# Mutating a nanobody against competence damage-inducible protein A

The target was competence damage-inducible protein A from Entomoplasmatales, possibly a single domain of it: MVDTGNSTERGLCKILYFLIDCGEQMKILATEVLTILHEQNLKISACESFTGGMFSNKLTNIPGSSKVFVGSFISYSETMKKNIVKVSKRVIKKYGVISQECAEEMVLKTQKLLKSHLTISFTGNAGPTSLENKNVGTAYISILFLGRLESFKFEMKTEDRYKFKIGAVNFAFKEILNLIKK

The starting binder was a nanobody: QVQLQESGGGTVQPGGSLKLSCSAAPEPGVTILLMGWFRQAPGQEREFVAGILWQIRSTYYADSVKGRFTISRDNAMNAVYLQMNSVKAEDTAVYYCAALVSDRNKPAGEYDVYWGQGTQVTVSS

This is the structural model for those sequences.
């Protein structure tokens, strides 16, 4: 019998275990994002809402991230979205804050304000109750990269707010990689 | 695919210095994300020594080598160094270079680790 164990995962775990906590697989994703953007002399910013800064936190856990990460807004309230980020009042009135249209405004306005090359936004309902008649576990995520705007609907059936936020951030890192590895 | 080639091992007296080198030859489309050094003494498990995030150049060290060892990369290209100062008998081991890589032609989130063949460092009087 050949023991084919998962040597690639074990090798990654050894490096992560001795360099970075093995239990944070997002560190590899975040490291790759920062590496590619740094290589191209590009900057990243974010406009977060329900994620509460978690995306930005995962990036800044990587030493040297300040060479690439500009900063983020934590636009948690509607007032923050309207008055600081300058999301259109008409967009919020017509579509609500939990919408693709709001997520797109969040990246457009944030990139203009922060002068980054890649910007990502998060808006959604982590629960436990519905907001704007949107199901718990629904988020809209937009990425603006060098003039290309991509939008996603992320859904996860869970009552765990932390699990939902982690899922959304993990999804976001993978979609950023899909865009910048082209 | 990345080929790793180590050099610089040998015998050194306690308190002395030694510099290890590792060159990496990645195939087209392969990106080095980090490189590092691990070591294995007889009867022991392979353990982390030092690592460097490739583009960002942030460095990491095991507690046992902090202040004594320095990892760096070549400004020209794909080489990493381990400067070993104030060496102790407990530093005797086979030292392995490792690289974490991604491939632009593979899906996001797929990574590989490559290892060198190892180079012996012996600290003795």
């Amino acid at each position: 019998m050949v023991d084919t164990g998962n040597s690639t995962e074990r090798g990654l775990c050894k490096i992560l275990y001795f360099l970075i906590d093995c239990g944070e697989q997002m560190k590899i994703l975040a490291t790759e994002v920062l590496t590619i953007l740094h290589e191209q002399n590009l900057k990243i910013s974010a406009c977060e809402s329900f994620t509460g800064g978690m995306f930005s936190n995962k990036l800044t856990n990587i030493p040297g991230s300040s060479k690439v990460f500009v900063g983020s807004f934590i636009s948690y309230s509607e007032t923050m979205k309207k008055n600081i980020v300058k999301v259109s009042k008409r967009v919020i009135k017509k579509y609500g804050v939990i919408s693709q249209e709001c997520a797109e405004e969040m990246v457009l306005k944030t990139q203009k304000l922060l002068k980054s090359h890649l910007t990502i936004s998060f808006t959604g309902n982590a629960g436990p109750t519905s907001l704007e008649n949107k199901n718990v576990g629904t988020a809209y995520i937009s990425i603006l990269f060098l003039g290309r705007l991509e939008s996603f609907k992320f859904e996860m059936k869970t009552e765990d707010r932390y699990k939902f936020k982690i899922g959304a951030v993990n999804f976001a890192f993978k979609e950023i990689l899909n865009l910048i590895k082209k | 695919q990345v080929q790793l080639q180590e050099s610089g091992g040998g015998t050194v007296q306690p308190g002395g210095s030694l510099k290890l080198s590792c060159s990496a030859a990645p195939e087209p489309g392969v990106t080095i994300l980090l490189m590092g050094w691990f070591r294995q003494a007889p009867g022991q498990e392979r353990e982390f020594v030092a690592g460097i995030l490739w583009q960002i150049r942030s460095t990491y060290y095991a507690d046992s080598v902090k202040g004594r060892f320095t990892i760096s990369r070549d400004n020209a290209m794909n080489a990493v160094y381990l400067q070993m100062n104030s060496v102790k008998a407990e530093d005797t081991a086979v030292y392995y270079c490792a690289a974490l890589v991604s491939d632009r032609n593979k899906p996001a989130g797929e990574y590989d680790v490559y290892w060198g063949q190892g180079t012996q460092v012996t600290v003795s009087s």

The site was largely helical. On the target, I15, F18, L19 and I28 offered nonpolar surface, flanked by E32, T35 and E39, a loop at P63 and G64, and the more distant L177 and K181. The nanobody met it with all three binding loops (CDRs) and part of its framework.

All structures and binding effects here were predicted by computer, not measured in a laboratory. Residues are numbered sequentially along each chain rather than by an antibody scheme, and every mutation is in the binder.

## L53R

Binding was evaluated for L53R, which was predicted to hurt it badly. In CDR2, L53 had grazed the target's T31, I62 and P63; with arginine, no reliable pose emerged. A long, charged side chain probably suited this mostly nonpolar spot poorly.

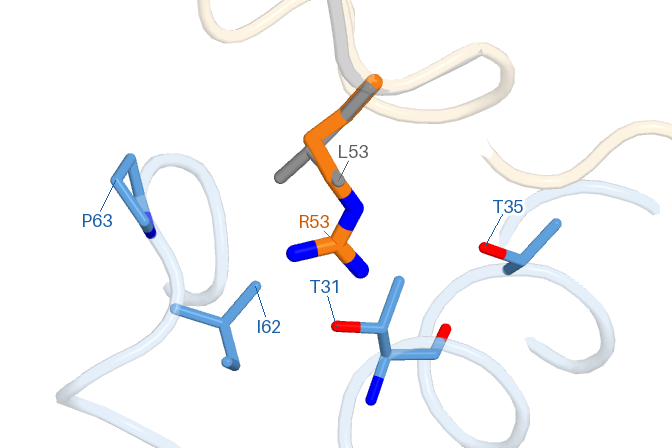
L53R laid onto the earlier pose near target T31, I62 and P63, with the old side chain gray, the new one orange and target residues blue. In every panel, a dashed line is a polar contact in that particular model; the text follows the consensus of the predictions, so the two can differ.

## L34I, L53I and S58G

Owing to L34I, L53I and S58G, the modelled complex strengthened, and all three were kept. In CDR1, I34 retained the target's L19 and traded I15 for T31. I53 settled against T31 and P63, while G58 gave up serine's hydrogen bonds to the backbone of P63 and G64. Binder I56 also reached the target's H38. Closer nonpolar packing may have outweighed the lost bonds, though no mutation could be credited alone.

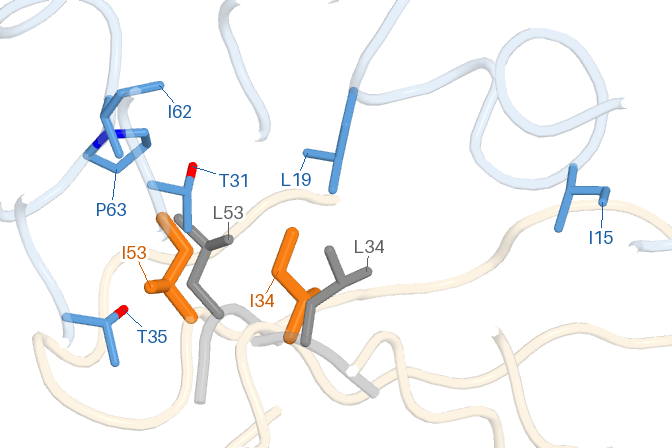
L34I and L53I with target I15, L19, T31 and P63.

## L33S, S102D and V113I

As for L33S, S102D and V113I, the binder ended up with far worse predicted binding and no dependable pose. L33 in CDR1 had rested on the target's E32 and T35. In CDR3, S102 had hydrogen-bonded to E32, and V113 had lain against I15 and L16. Placing aspartate beside a glutamate could have caused repulsion, but lost packing or crowding was also possible.

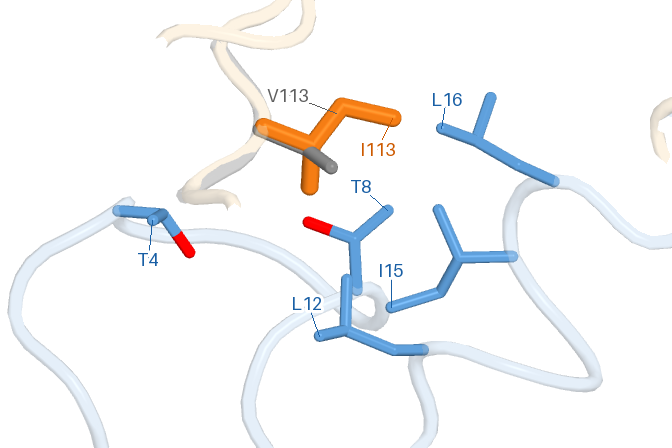
V113I laid onto the earlier pose near target L12, I15 and L16.

## S102N and G109R

The S102N and G109R variant was expected to bind much less avidly than the best design so far. It could not be placed with confidence. Both mutations enlarged CDR3 residues, one bonded to the target's E32 and the other just brushing L29, so either may have lacked room.

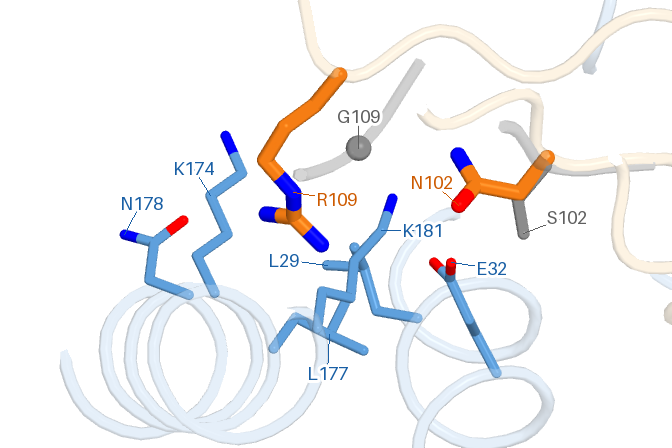
S102N and G109R laid onto the earlier pose near target L29, E32 and L177.

## L100M

Binding was evaluated for L100M, which lowered the predicted affinity. Methionine touched the same target residues as this CDR3 leucine had, L16 and I28, so the contacts did not explain the decline. A branched, less flexible side chain may simply have fitted better.

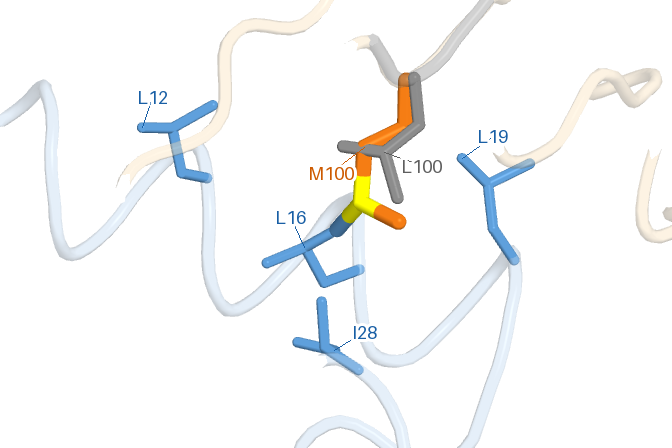
L100M beside target L16 and I28.

## R57G and D112A

With R57G and D112A, the computed complex grew stronger, and both were carried forward. R57 in CDR2 had skimmed the target's K67, whereas glycine made no lasting contact. In CDR3, D112 had no steady partner, and alanine only grazed the target's V2. Binder R104 gained a salt bridge to the target's E39. That bridge, or removing a positive charge near K67, may have helped.

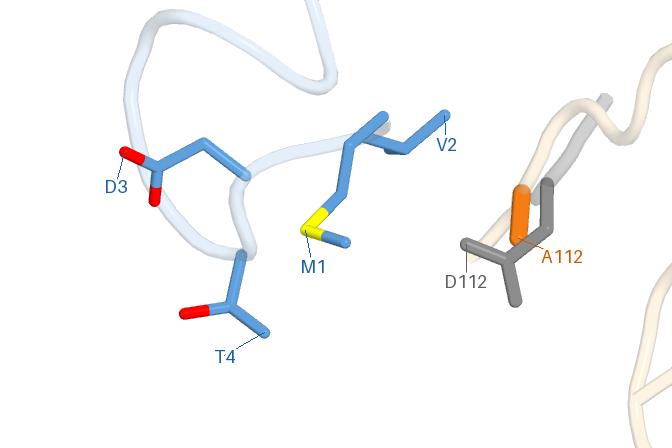
D112A near target M1, V2, D3 and T4.

## I32Y and R104D

As for I32Y and R104D, the binder was predicted to end up binding worse. Position 32 in CDR1 only brushed the target's T35 with either residue. D104 forfeited the salt bridge to E39, and hydrogen bonds disappeared from binder Q55 to H38 and from the backbones of binder D103 and K106 to K181. The charge reversal seemed the likelier cause, though it was not tested alone.

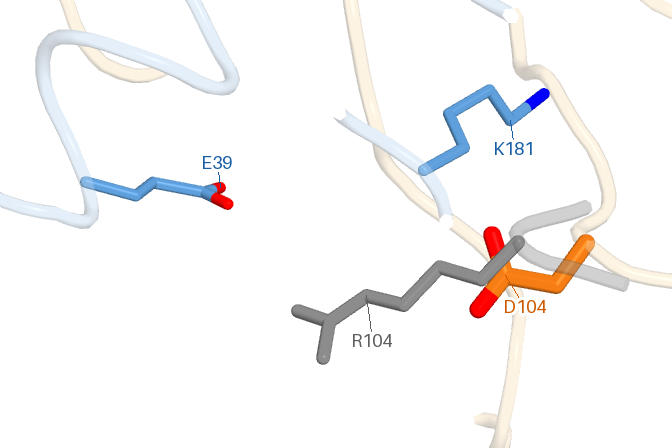
R104D with target E39 and K181.

## L33Y

The L33Y variant was expected to bind far less avidly than the best design so far. Leucine had fitted against the target's E32 and T35, but tyrosine yielded no trustworthy pose. Its ring was probably too bulky for this stretch of helix.

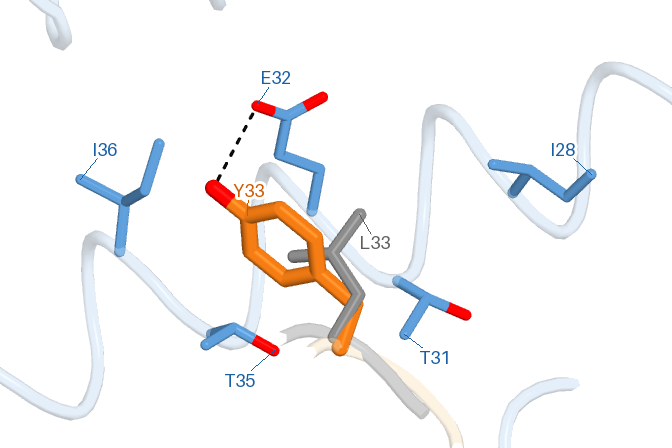
L33Y near target T31, E32 and T35.

## I56H and P107Y

Binding was evaluated for I56H with P107Y, and the pair sharply weakened it in the prediction, leaving the pose unresolved. I56 in CDR2 had nestled among the target's L34, H38 and G64, with a backbone hydrogen bond to K67. A polar ring may have fitted poorly there. Replacing P107, which scarcely touched the target's K181, could also have reshaped CDR3.

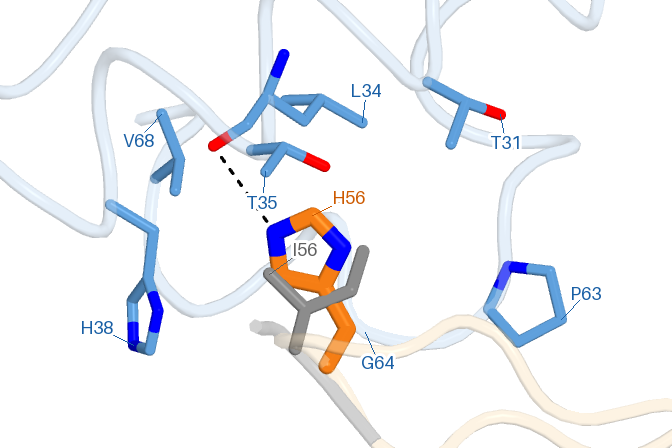
I56H near target L34, H38 and G64.

## L33V

With L33V, the modelled complex stayed about as strong as before, and leucine was retained. Valine kept the target's E32 and exchanged T35 for T31. Binder Q55 gained a backbone hydrogen bond to H38, but the R104 salt bridge went, as did packing of I53 on P63 and V113 on I15. A smaller aliphatic residue thus appeared tolerable at 33.

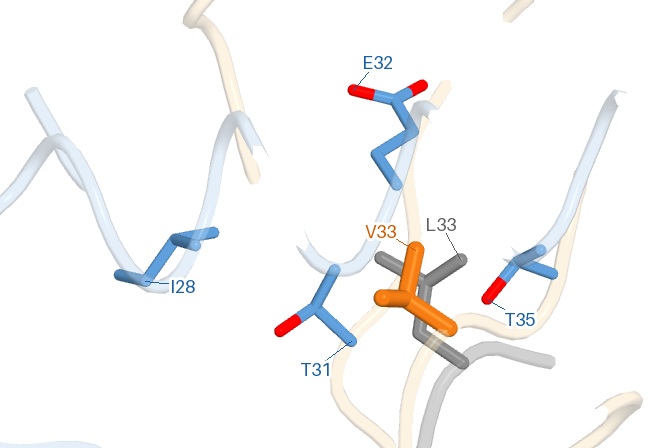
L33V beside target T31, E32 and T35.

## G58L and A108S

As for G58L and A108S, the binder came out far worse in predicted binding. L58 pressed on the target's P63, while S108 in CDR3 kept L177, lost K174 and hydrogen-bonded to N178. Despite further new contacts with K14 and K181, CDR2 suffered: I53 left P63, Q55 lost its bond to H38, and I56 left the target's L34. Bulk at 58 may have displaced the loop.

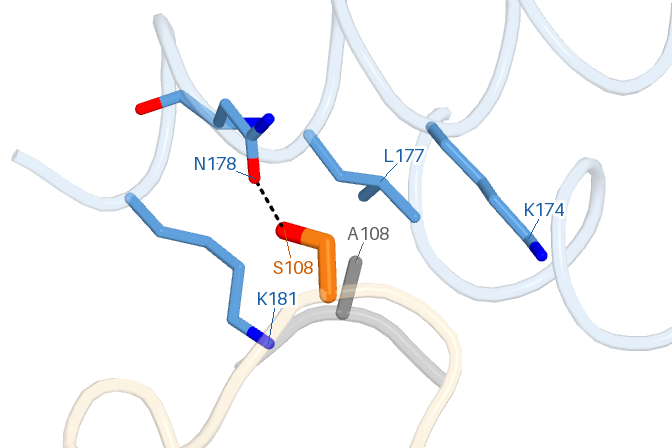
A108S with target K174, L177 and N178.

## Q55A

The Q55A variant was predicted to bind more avidly than the best design so far, and replaced it. This CDR2 glutamine had lain against the target's T35 and E39 and hydrogen-bonded to H38. Alanine gave up E39 but kept T35 and bonded to H38 through its backbone. The smaller side chain may have let the loop sit more snugly.

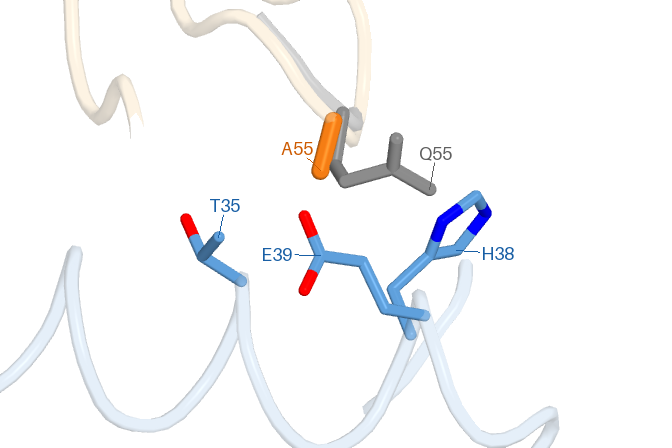
Q55A beside target T35, H38 and E39.

## G58M and L100V

Binding was evaluated for G58M with L100V, which greatly reduced the computed affinity. M58 leaned on the target's P63, and V100 held I15 but no longer reached I28. Binder I56 shifted from H38 toward K67, and binder K106 lost its backbone bond to K181. Crowding at 58, shorter reach at 100, or both could have been responsible.

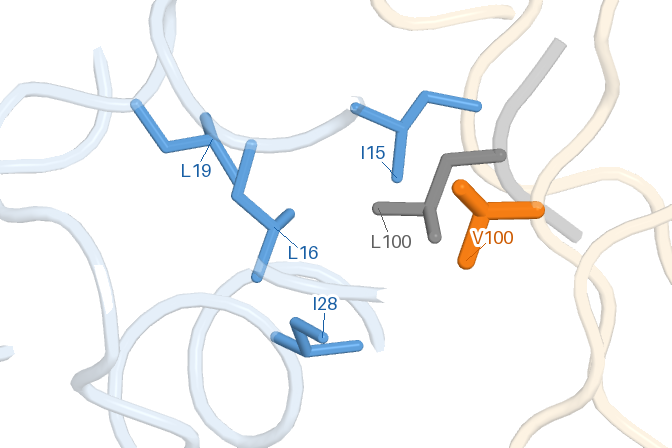
L100V near target I15 and I28.

## I56Q

Owing to I56Q, the predicted complex weakened severely. Glutamine still touched the target's L34 and G64 but lost H38 and the backbone bond to K67. Neighboring binder A55 also lost its bond to H38, while framework W115 picked up the target's L12. This suggested that a nonpolar side chain at 56 helped seat CDR2.

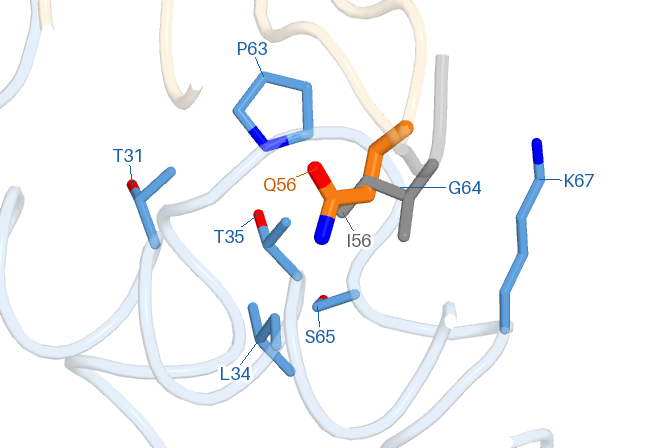
I56Q near target L34, G64 and K67.

## W54L and I56L

As for W54L and I56L, the binder ended up with better predicted binding, and both were kept. Position 54 in CDR2 had no steady target contact before or after. L56 preserved isoleucine's packing on the target's L34, H38 and G64 and its backbone bond to K67. The unchanged contacts left the gain unexplained, and it could have come from either mutation.

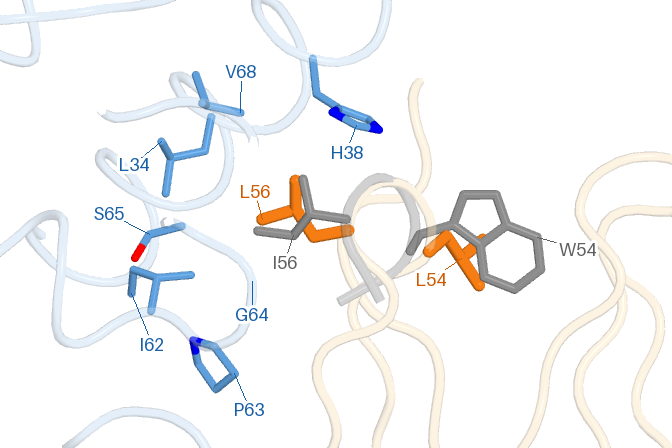
W54L and I56L with target L34, H38 and G64.

## The resulting design and the target's preferences

The best design overall carried L34I, L53I, W54L, Q55A, I56L, R57G, S58G and D112A. It had a confidently modelled interface and was predicted to bind far better than the start.

Its sequence was: QVQLQESGGGTVQPGGSLKLSCSAAPEPGVTILIMGWFRQAPGQEREFVAGIILALGGTYYADSVKGRFTISRDNAMNAVYLQMNSVKAEDTAVYYCAALVSDRNKPAGEYAVYWGQGTQVTVSS

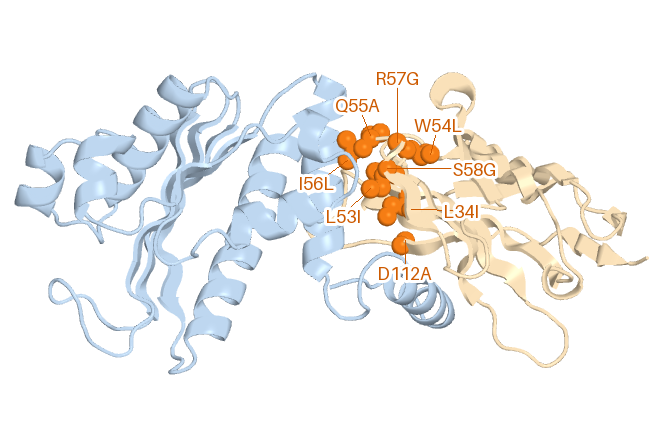
The final complex, with the target pale blue, the binder pale orange and side chains that differ from the start as orange spheres.

The predictions favored a compact, largely nonpolar CDR2: isoleucine at 53 against the target's T31, alanine at 55 against T35, and leucine at 56 among the target's L34, H38 and G64, with backbone hydrogen bonds to H38 and K67. Glycines at 57 and 58 accompanied gains, though neither was tested alone.

Elsewhere they favored leucine or valine at binder position 33 and leucine at 100, against the target's I28. Binder I34, F38, F48, Y60 and V113 covered the nonpolar surface around L12, I15, F18 and L19. Binder S102 and Y111 hydrogen-bonded to E32, while A108 and the backbone of D103 held L177 and K181. The R104 salt bridge to E39 was absent from the final interface, so it appeared optional.

The predictions argued against arginine at 53, tyrosine at 33, glutamine at 56 and methionine at 100. On weaker evidence from combined mutations, they also discouraged histidine at 56, bulk at 58, aspartate at 104 and replacing S102.